# Fitting a helical minibinder to a retrotransposon gag protein

The target, a retrotransposon gag domain-containing protein from Pterygota, or possibly one domain of it: MMLTEPGAVPEGSRVRMKPPHFDGKSSWTNYIRQFEAAAKANGWAPEEKATALTLTLRGDATDILQTLSPNEQEDYEALVKHLELRYGQTHLEHVYHSQLKNRCQKSNETLQEFEADIARLVRLAYPATPTTVMERLAQDRL

The starting binder: MSKKEKNKILIKQIQILIDQIDVLHKILEKMEKQIRKLSKSGGDSKKLKKLKKAHRKIFKKQQKKIVSVFEILAELRQ

Folding the sequences together gives this model.
Amino acid sequence: MMLTEPGAVPEGSRVRMKPPHFDGKSSWTNYIRQFEAAAKANGWAPEEKATALTLTLRGDATDILQTLSPNEQEDYEALVKHLELRYGQTHLEHVYHSQLKNRCQKSNETLQEFEADIARLVRLAYPATPTTVMERLAQDRL
Amino acid sequence: MSKKEKNKILIKQIQILIDQIDVLHKILEKMEKQIRKLSKSGGDSKKLKKLKKAHRKIFKKQQKKIVSVFEILAELRQ
Repeated sequence: MMLTEPGAVPEGSRVRMKPPHFDGKSSWTNYIRQFEAAAKANGWAPEEKATALTLTLRGDATDILQTLSPNEQEDYEALVKHLELRYGQTHLEHVYHSQLKNRCQKSNETLQEFEADIARLVRLAYPATPTTVMERLAQDRL
Repeated sequence: MSKKEKNKILIKQIQILIDQIDVLHKILEKMEKQIRKLSKSGGDSKKLKKLKKAHRKIFKKQQKKIVSVFEILAELRQ
């Protein structure tokens, strides 16, 4: 449900959007979307977003603070970038691992479609193999 | 053997390789955590070197299986 903003009224109502906590176990992609929505509703400037994001970290996710300089911890975009690098790819990899393991050819699917999707899923599930290594190994077969 | 029968065998081989790749991935993840822990603590550099060498060997084995998947996919395209 979308609210129509009546002229960007700041905090004068008592309604504040509390962002959820992030423990590093749930989906980073879903979390950051929820955090951004709360930040927008609260009218937070980038520095306020950085502080709020830091304060919502729990459990394993707090380890990111040990790897960042004080300037990076105050820089919202840097903080988001480091969290996304650490948690975004790992969660997507786990999704692709599951999809790849459960992938069977559908009754209405051509072999070409199945082959293409397996190739796509393998690259997404195991991105640690550099593209140049894969290309080199493929060329050695010729 | 018919093309349909060959493709069925090839698809089964892909699934076996995918399961093997997954097992190797889990081993690699465990080793990477151990490597990070040893690197942080300034621990036994000889143990760290051995662990990095073992990791490279397992990673290379996983890469070969990934290549085998693409080889079988190419065969399916025929």

The binder has 78 residues, so higher numbers always belong to the target, and lower ones to the binder unless stated otherwise. Its first helix lies against target His97, Leu100, Lys101 and Phe114, its second against Glu115, Ile118, Ala119 and Val122, and both reach the loop at Tyr126. Every structure and binding verdict here is a prediction from a modelled interface, with nothing measured.

## Ile11Ala/Glu29Arg/Gln62Ser/Leu73Phe

Problem: Going by predicted binding, keep or toss these replacements?

Solution: Toss; predicted binding worsens greatly. Originally, Ile11 rests on target Phe114 and Leu73 on Glu115, Ile118 and Ala119, while Glu29 and Gln62 make little contact. Shrinking one hydrophobic contact and enlarging another may spoil the fit, but no reliable pose emerges to show it.

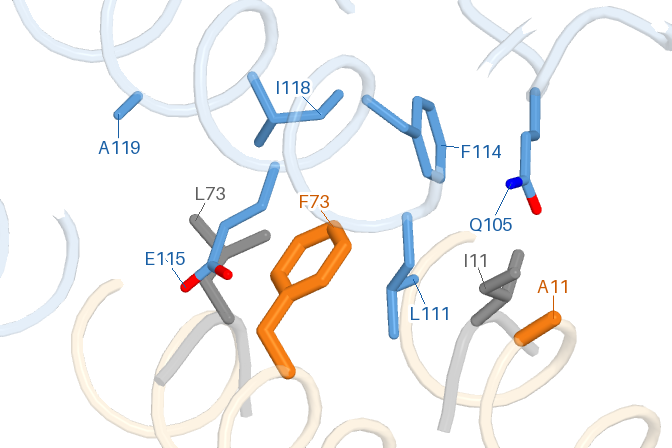
Leu73Phe and Ile11Ala near target Phe114, Glu115 and Ile118, with old side chains gray, new ones orange and target residues blue. Only one of the repeated predictions is pictured each time, with dashes for its possible hydrogen bonds; the text counts only contacts that most of the models share.

## Ile18Trp/Asp22Gln/Arg77Tyr

Problem: Is this variant predicted to bind better than, worse than or the same as the starting design?

Solution: Much worse. Ile18's packing on Leu100 and Lys101 disappears, as do the salt bridges from Asp22 to Lys101 and Arg77 to Glu115. The binder settles elsewhere, with Trp18 against target Met17, Gln34 and Ala38. Added bulk and lost charges plausibly disfavor the original site.

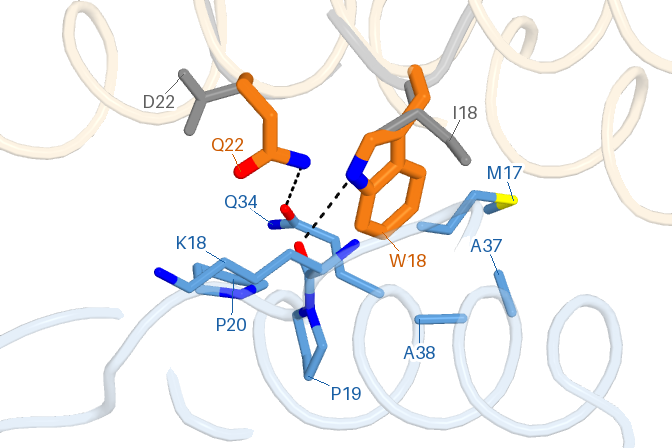
Ile18Trp and Asp22Gln near target Met17, Gln34 and Ala38, with the old binder overlaid on the new pose.

## Ile18Val/Phe59Leu/Glu71Asp

Problem: Does this variant weaken or strengthen the modelled association?

Solution: It weakens it. Val18 keeps Leu100 but loses Lys101, Leu59 misses the Ala128 that phenylalanine reached, and Asp71 gives up Arg141 and only brushes Leu137. Each side chain is smaller, so lost reach is a likely cause.

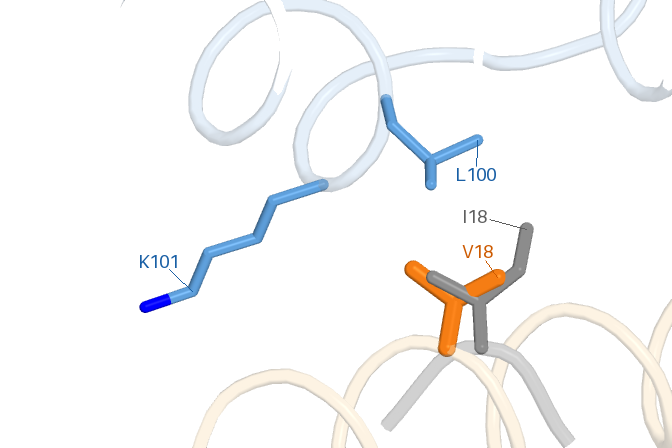
Ile18Val beside target Leu100 and Lys101.

## Ile21Ala/Gln63Asn/Ile66Val

Problem: Say whether these replacements raise predicted binding.

Solution: They do, making this the best design so far. Ala21 still packs on target Tyr126, and the binder backbone at 21 and 22 now hydrogen-bonds to it. Asn63 adds a hydrogen bond to its contact with Thr129, and Val66 touches both loop residues. Smaller side chains may let the loop nestle closer, outweighing some packing lost elsewhere.

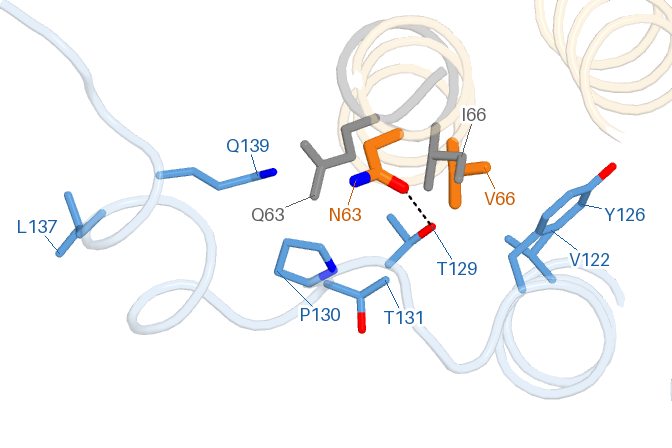
Ile66Val and Gln63Asn near target Tyr126 and Thr129.

## Gln13Glu/Val66Ile/Val69Ile

Problem: On predicted binding, keep or toss this set?

Solution: Either; predicted binding is about the same, and the best design so far stays. Position 13 remains out of contact, and 69 still only grazes Ile118 and Val122. Ile66 adds packing on Val122 without evident benefit, suggesting that either branched side chain suits this position.

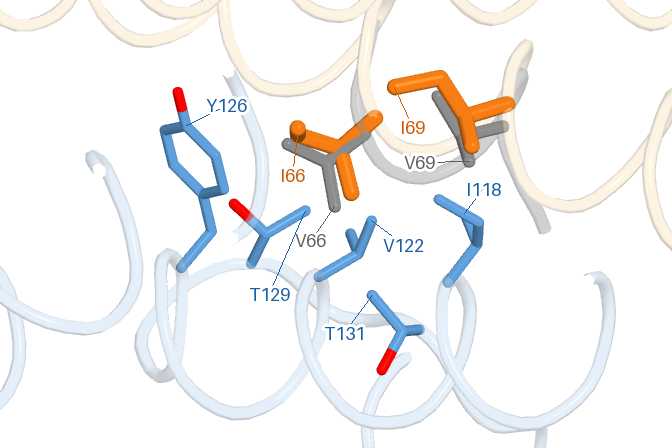
Val66Ile and Val69Ile near target Ile118, Val122 and Tyr126.

## Ile18Pro/Ala21Thr/His25Asn/Val66Ser

Problem: Is predicted binding better, worse or the same, compared with the best design so far?

Solution: Worse, and the pose changes. Pro18 touches His97 and Leu100, and Thr21 hydrogen-bonds to Tyr126, but Asn25 loses His97 and Ser66 loses Tyr126. Proline may distort the first helix, while serine offers an aromatic ring little nonpolar surface.

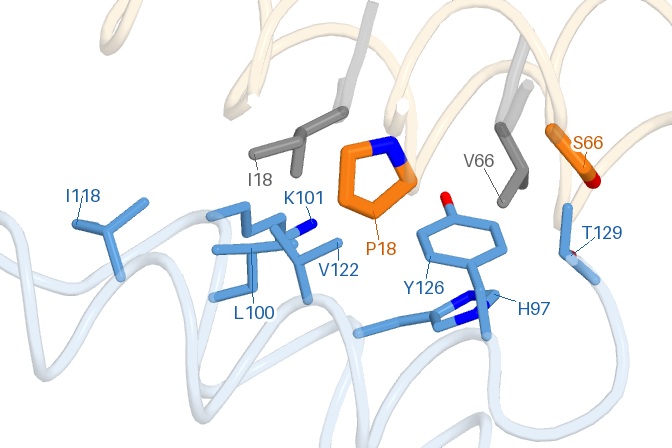
Ile18Pro and Val66Ser near target His97, Leu100, Tyr126 and Thr129.

## Ile11Ala/Asp19Ser/Lys26Leu

Problem: Do these replacements strengthen or weaken the predicted association?

Solution: They weaken it. Ala11 no longer reaches target Phe114, and Ser19 loses a faint contact with Lys101. Leu26 removes a positive charge near Lys101, which should help, so the lost hydrophobic packing is the likeliest culprit.

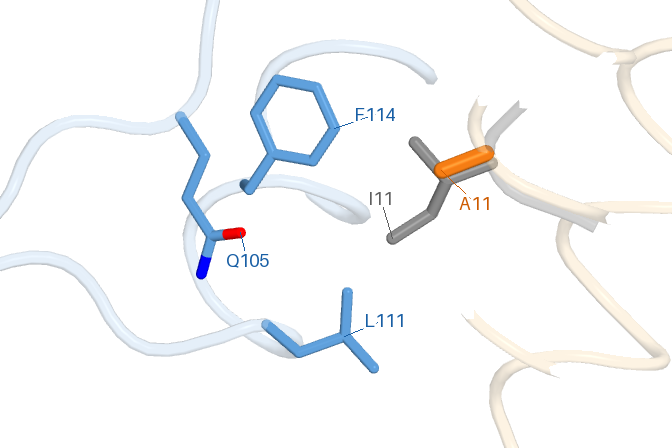
Ile11Ala near target Leu111 and Phe114.

## Ile11Val/Glu29Arg/Phe70Ala

Problem: Say whether this combination raises modelled binding.

Solution: It does, and becomes the best design so far. Val11 keeps the Phe114 contact that alanine lost. Position 29, which only skimmed His94, now forms a salt bridge with Glu93. Ala70 gives up Ala119, Val122 and Arg123 but retains Thr131, and Asp19 takes over the Lys101 bridge from Asp22. The new charge pair and reduced bulk may both help. Arg29 also appears in the first variant, whose predicted loss therefore probably depends on its other replacements.

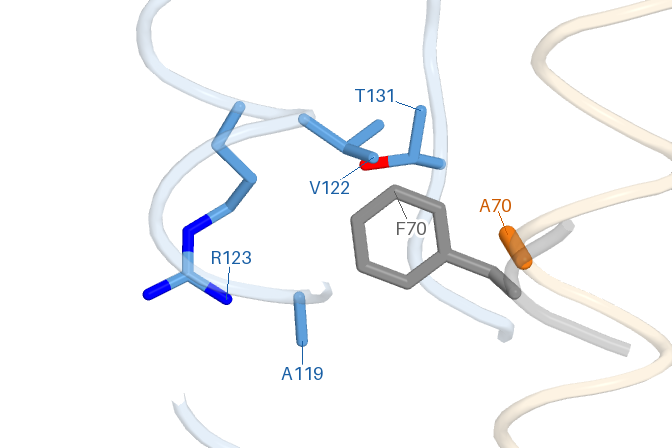
Phe70Ala near target Ala119, Val122, Arg123 and Thr131.

## Asn7Ala/Val67His/Leu76Gln/Arg77Phe

Problem: Judged on computed binding, are these ones to keep or toss?

Solution: Toss; computed binding drops sharply, and the model cannot place the binder with confidence. Beforehand, Asn7 and Leu76 pack on target Leu111, Arg77 pairs with Glu115, and Val67 makes only light contact. Phenylalanine cannot form that salt bridge, and polar glutamine is probably a poorer neighbor for Leu111.

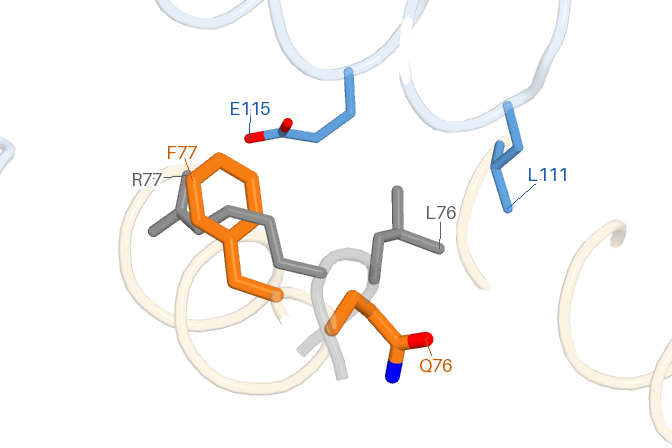
Arg77Phe and Leu76Gln near target Leu111 and Glu115, overlaid on the earlier design's pose.

## Gln62Met/Val67Ala/Val69Ile/Glu71Asp

Problem: Against the best design so far, is this variant's predicted binding better, worse or the same?

Solution: Better, so these replacements carry forward. Asp71 forms a salt bridge with Arg136, which glutamate hardly reached. Met62 keeps the Tyr126 contact with a less polar side chain, while 67 and 69 remain marginal. Asp22 regains Lys101, Phe59 regains Ala128, and Asn63 moves from Thr129 to Pro130. Asp71 makes no such bridge in the third variant, so its value seems to depend on its surroundings.

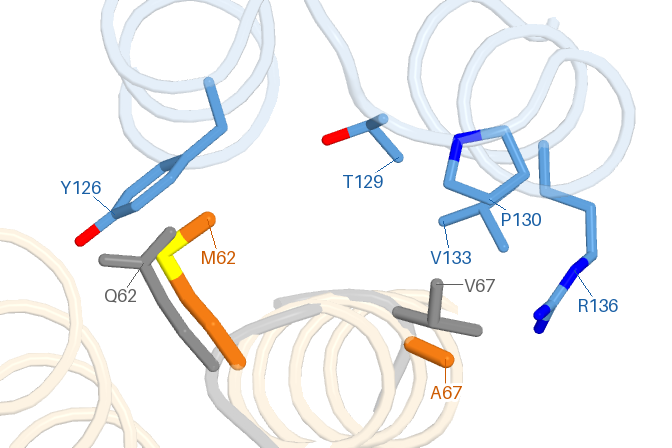
Val67Ala and Gln62Met near target Tyr126, Val133 and Arg136.

## Ile18Asn/Asp19Pro/Ala21Ser

Problem: Is the modelled association weakened or strengthened by this set?

Solution: Greatly weakened, with no dependable pose. Polar side chains replace those resting on target Leu100 and Tyr126, which probably makes burial less favorable. Asp19 had little contact with Lys101, but proline there could disrupt the helix.

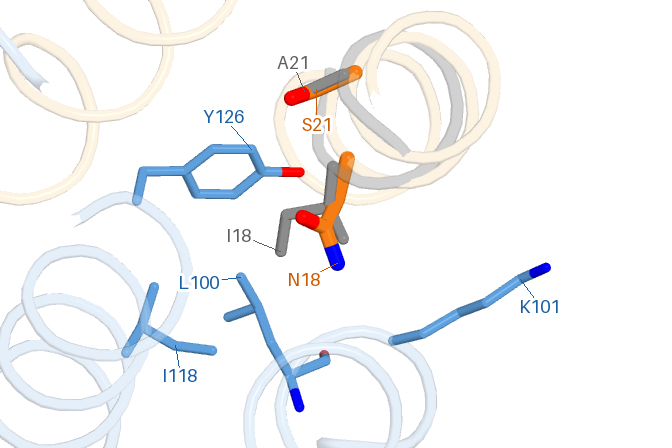
Ile18Asn and Ala21Ser near target Leu100 and Tyr126, overlaid on the earlier design's pose.

## His25Gln/Arg29Glu/Ala70Phe

Problem: Say whether predicted binding rises with these replacements.

Solution: It doesn't; it falls steeply. Gln25 still packs on His97, but Glu29 trades the Glu93 salt bridge for a hydrogen bond to His94, and Phe70 lies on Val122 and Arg123 instead of Leu137. Undoing these two earlier replacements supports their joint value without separating them or clearing Gln25.

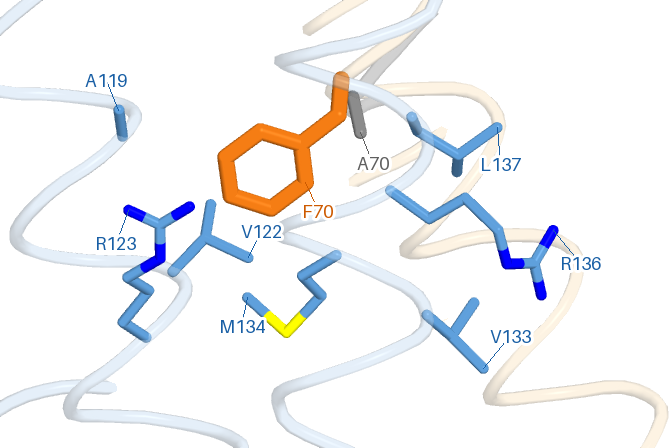
Ala70Phe near target Val122, Arg123 and Leu137.

## Asn7Met/Arg29His/Asp71Gln

Problem: Does the binding prediction say keep or toss?

Solution: Toss; predicted binding is far worse. Met7 preserves the Leu111 contact, but His29 and Gln71 lose the salt bridges to Glu93 and Arg136, and the pose shifts. Those charge pairs may help hold the binder in register.

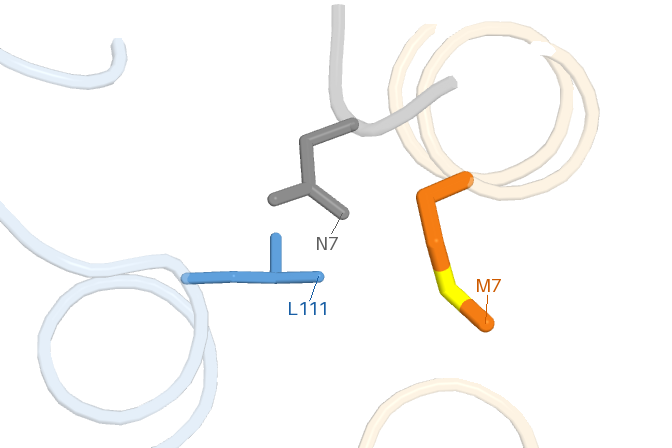
Asn7Met beside target Leu111.

## Asn7Val/Asp19Glu/Arg29Met/Arg77Lys

Problem: Should we expect better, worse or the same binding as the best design so far?

Solution: Much worse, the model predicts, and in a different pose. Val7 and Glu19 gain packing, but Met29 leaves Glu93 for Arg86, and Lys77 leaves Glu115 to sit near positively charged Arg123. The extra packing apparently cannot offset the lost salt bridges.

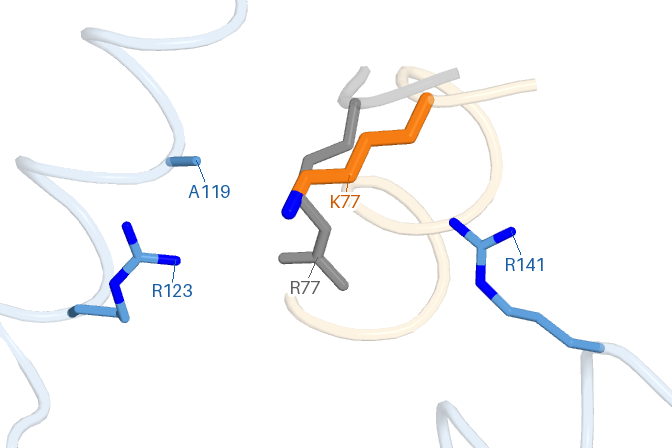
Arg77Lys near target Arg123 and Arg141, with the old binder overlaid on the new pose.

## His25Tyr/Lys26Gln/Asp71Glu

Problem: Does this variant strengthen or weaken the computed association?

Solution: It weakens it. Tyr25 keeps His97 and Gln26 removes the like charge near Lys101, but Glu71 loses Arg136 despite retaining its charge. Packing on Ala128, Pro130 and Leu137 also goes. Side-chain length at 71 may matter as well as charge.

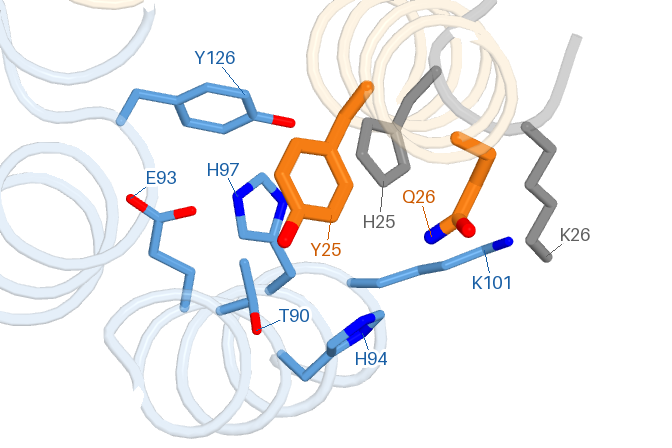
His25Tyr and Lys26Gln near target His97 and Lys101.

## Lys26Trp/Val66Leu/Arg77Trp

Problem: Say whether this set raises expected binding.

Solution: It doesn't; expected binding is far lower, and the binder's placement is uncertain. Trp26 removes the charge near Lys101, but Trp77 cannot pair with Glu115, and leucine may fit Tyr126 and Thr129 less well than valine. The individual effects remain unresolved.

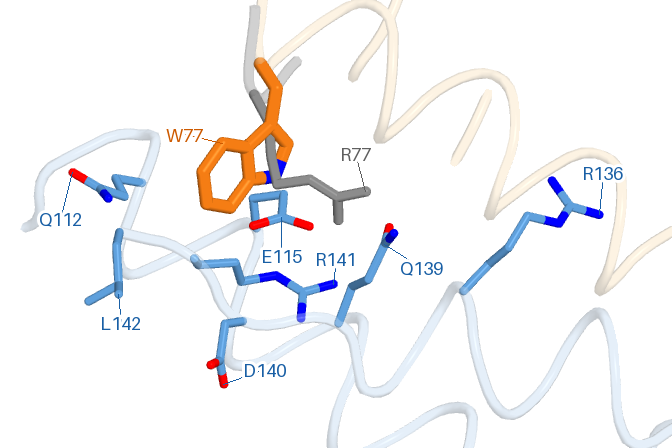
Arg77Trp near target Glu115 and Arg141, overlaid on the earlier design's pose.

## Ile14Lys/Ile18Tyr/Met62Lys/Leu73His

Problem: For predicted binding, keep or toss this variant?

Solution: Toss; predicted binding worsens greatly, and no trustworthy pose is found. Previously, Ile14 grazes Ile118, Ile18 rests on Leu100, Met62 on Tyr126, and Leu73 on Glu115, Ile118 and Ala119. Charged or more polar groups probably suit these largely nonpolar surfaces poorly.

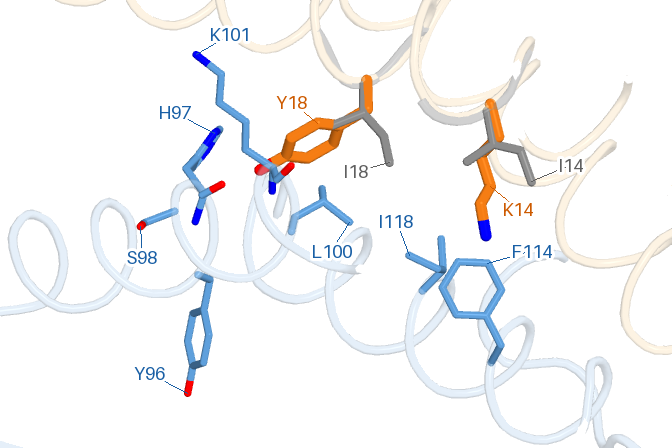
Ile18Tyr and Ile14Lys near target Leu100 and Ile118, overlaid on the earlier design's pose.

## What this target wants from a binder

The best design overall is the Gln62Met/Val67Ala/Val69Ile/Glu71Asp variant, which also carries Ile21Ala/Gln63Asn/Ile66Val and Ile11Val/Glu29Arg/Phe70Ala. It has a confidently modelled interface and is predicted to bind far better than the start.

Its sequence: MSKKEKNKILVKQIQILIDQADVLHKILRKMEKQIRKLSKSGGDSKKLKKLKKAHRKIFKKMNKKVASIADILAELRQ

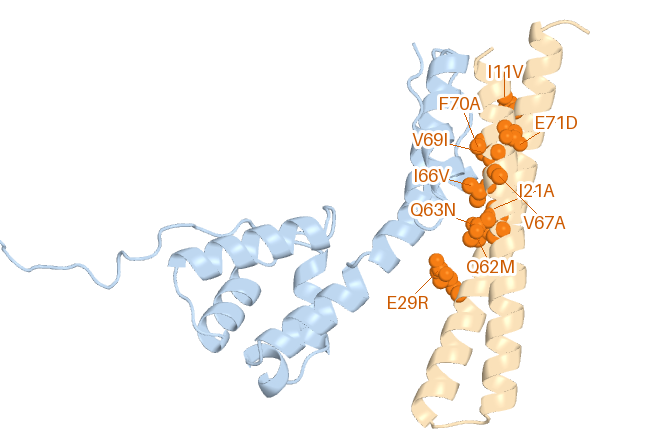
The whole final complex, with the target pale blue, the binder pale orange and side chains that differ from the start as orange spheres.

Because the replacements come in groups, each position's role is inferred. The predictions favor medium-sized hydrophobic side chains on the target's helices: valine or isoleucine at 11 for Phe114, isoleucine at 18 for Leu100, leucine at 73 for Ile118 and Ala119, and leucine at 76 for Leu111. Around the Tyr126 loop they favor compact Ala21, Asn63 and Val66, joined by Met62 and Phe59, with small Ala70 against Leu137.

They also favor complementary charges: Asp22 for target Lys101, Arg29 for Glu93, Asp71 for Arg136 and Arg77 for Glu115. They disfavor variants that give up the arginines or Asp71, put proline in the first helix, trim position 11 to alanine, or bring aromatic bulk or polar groups to positions 18 and 73.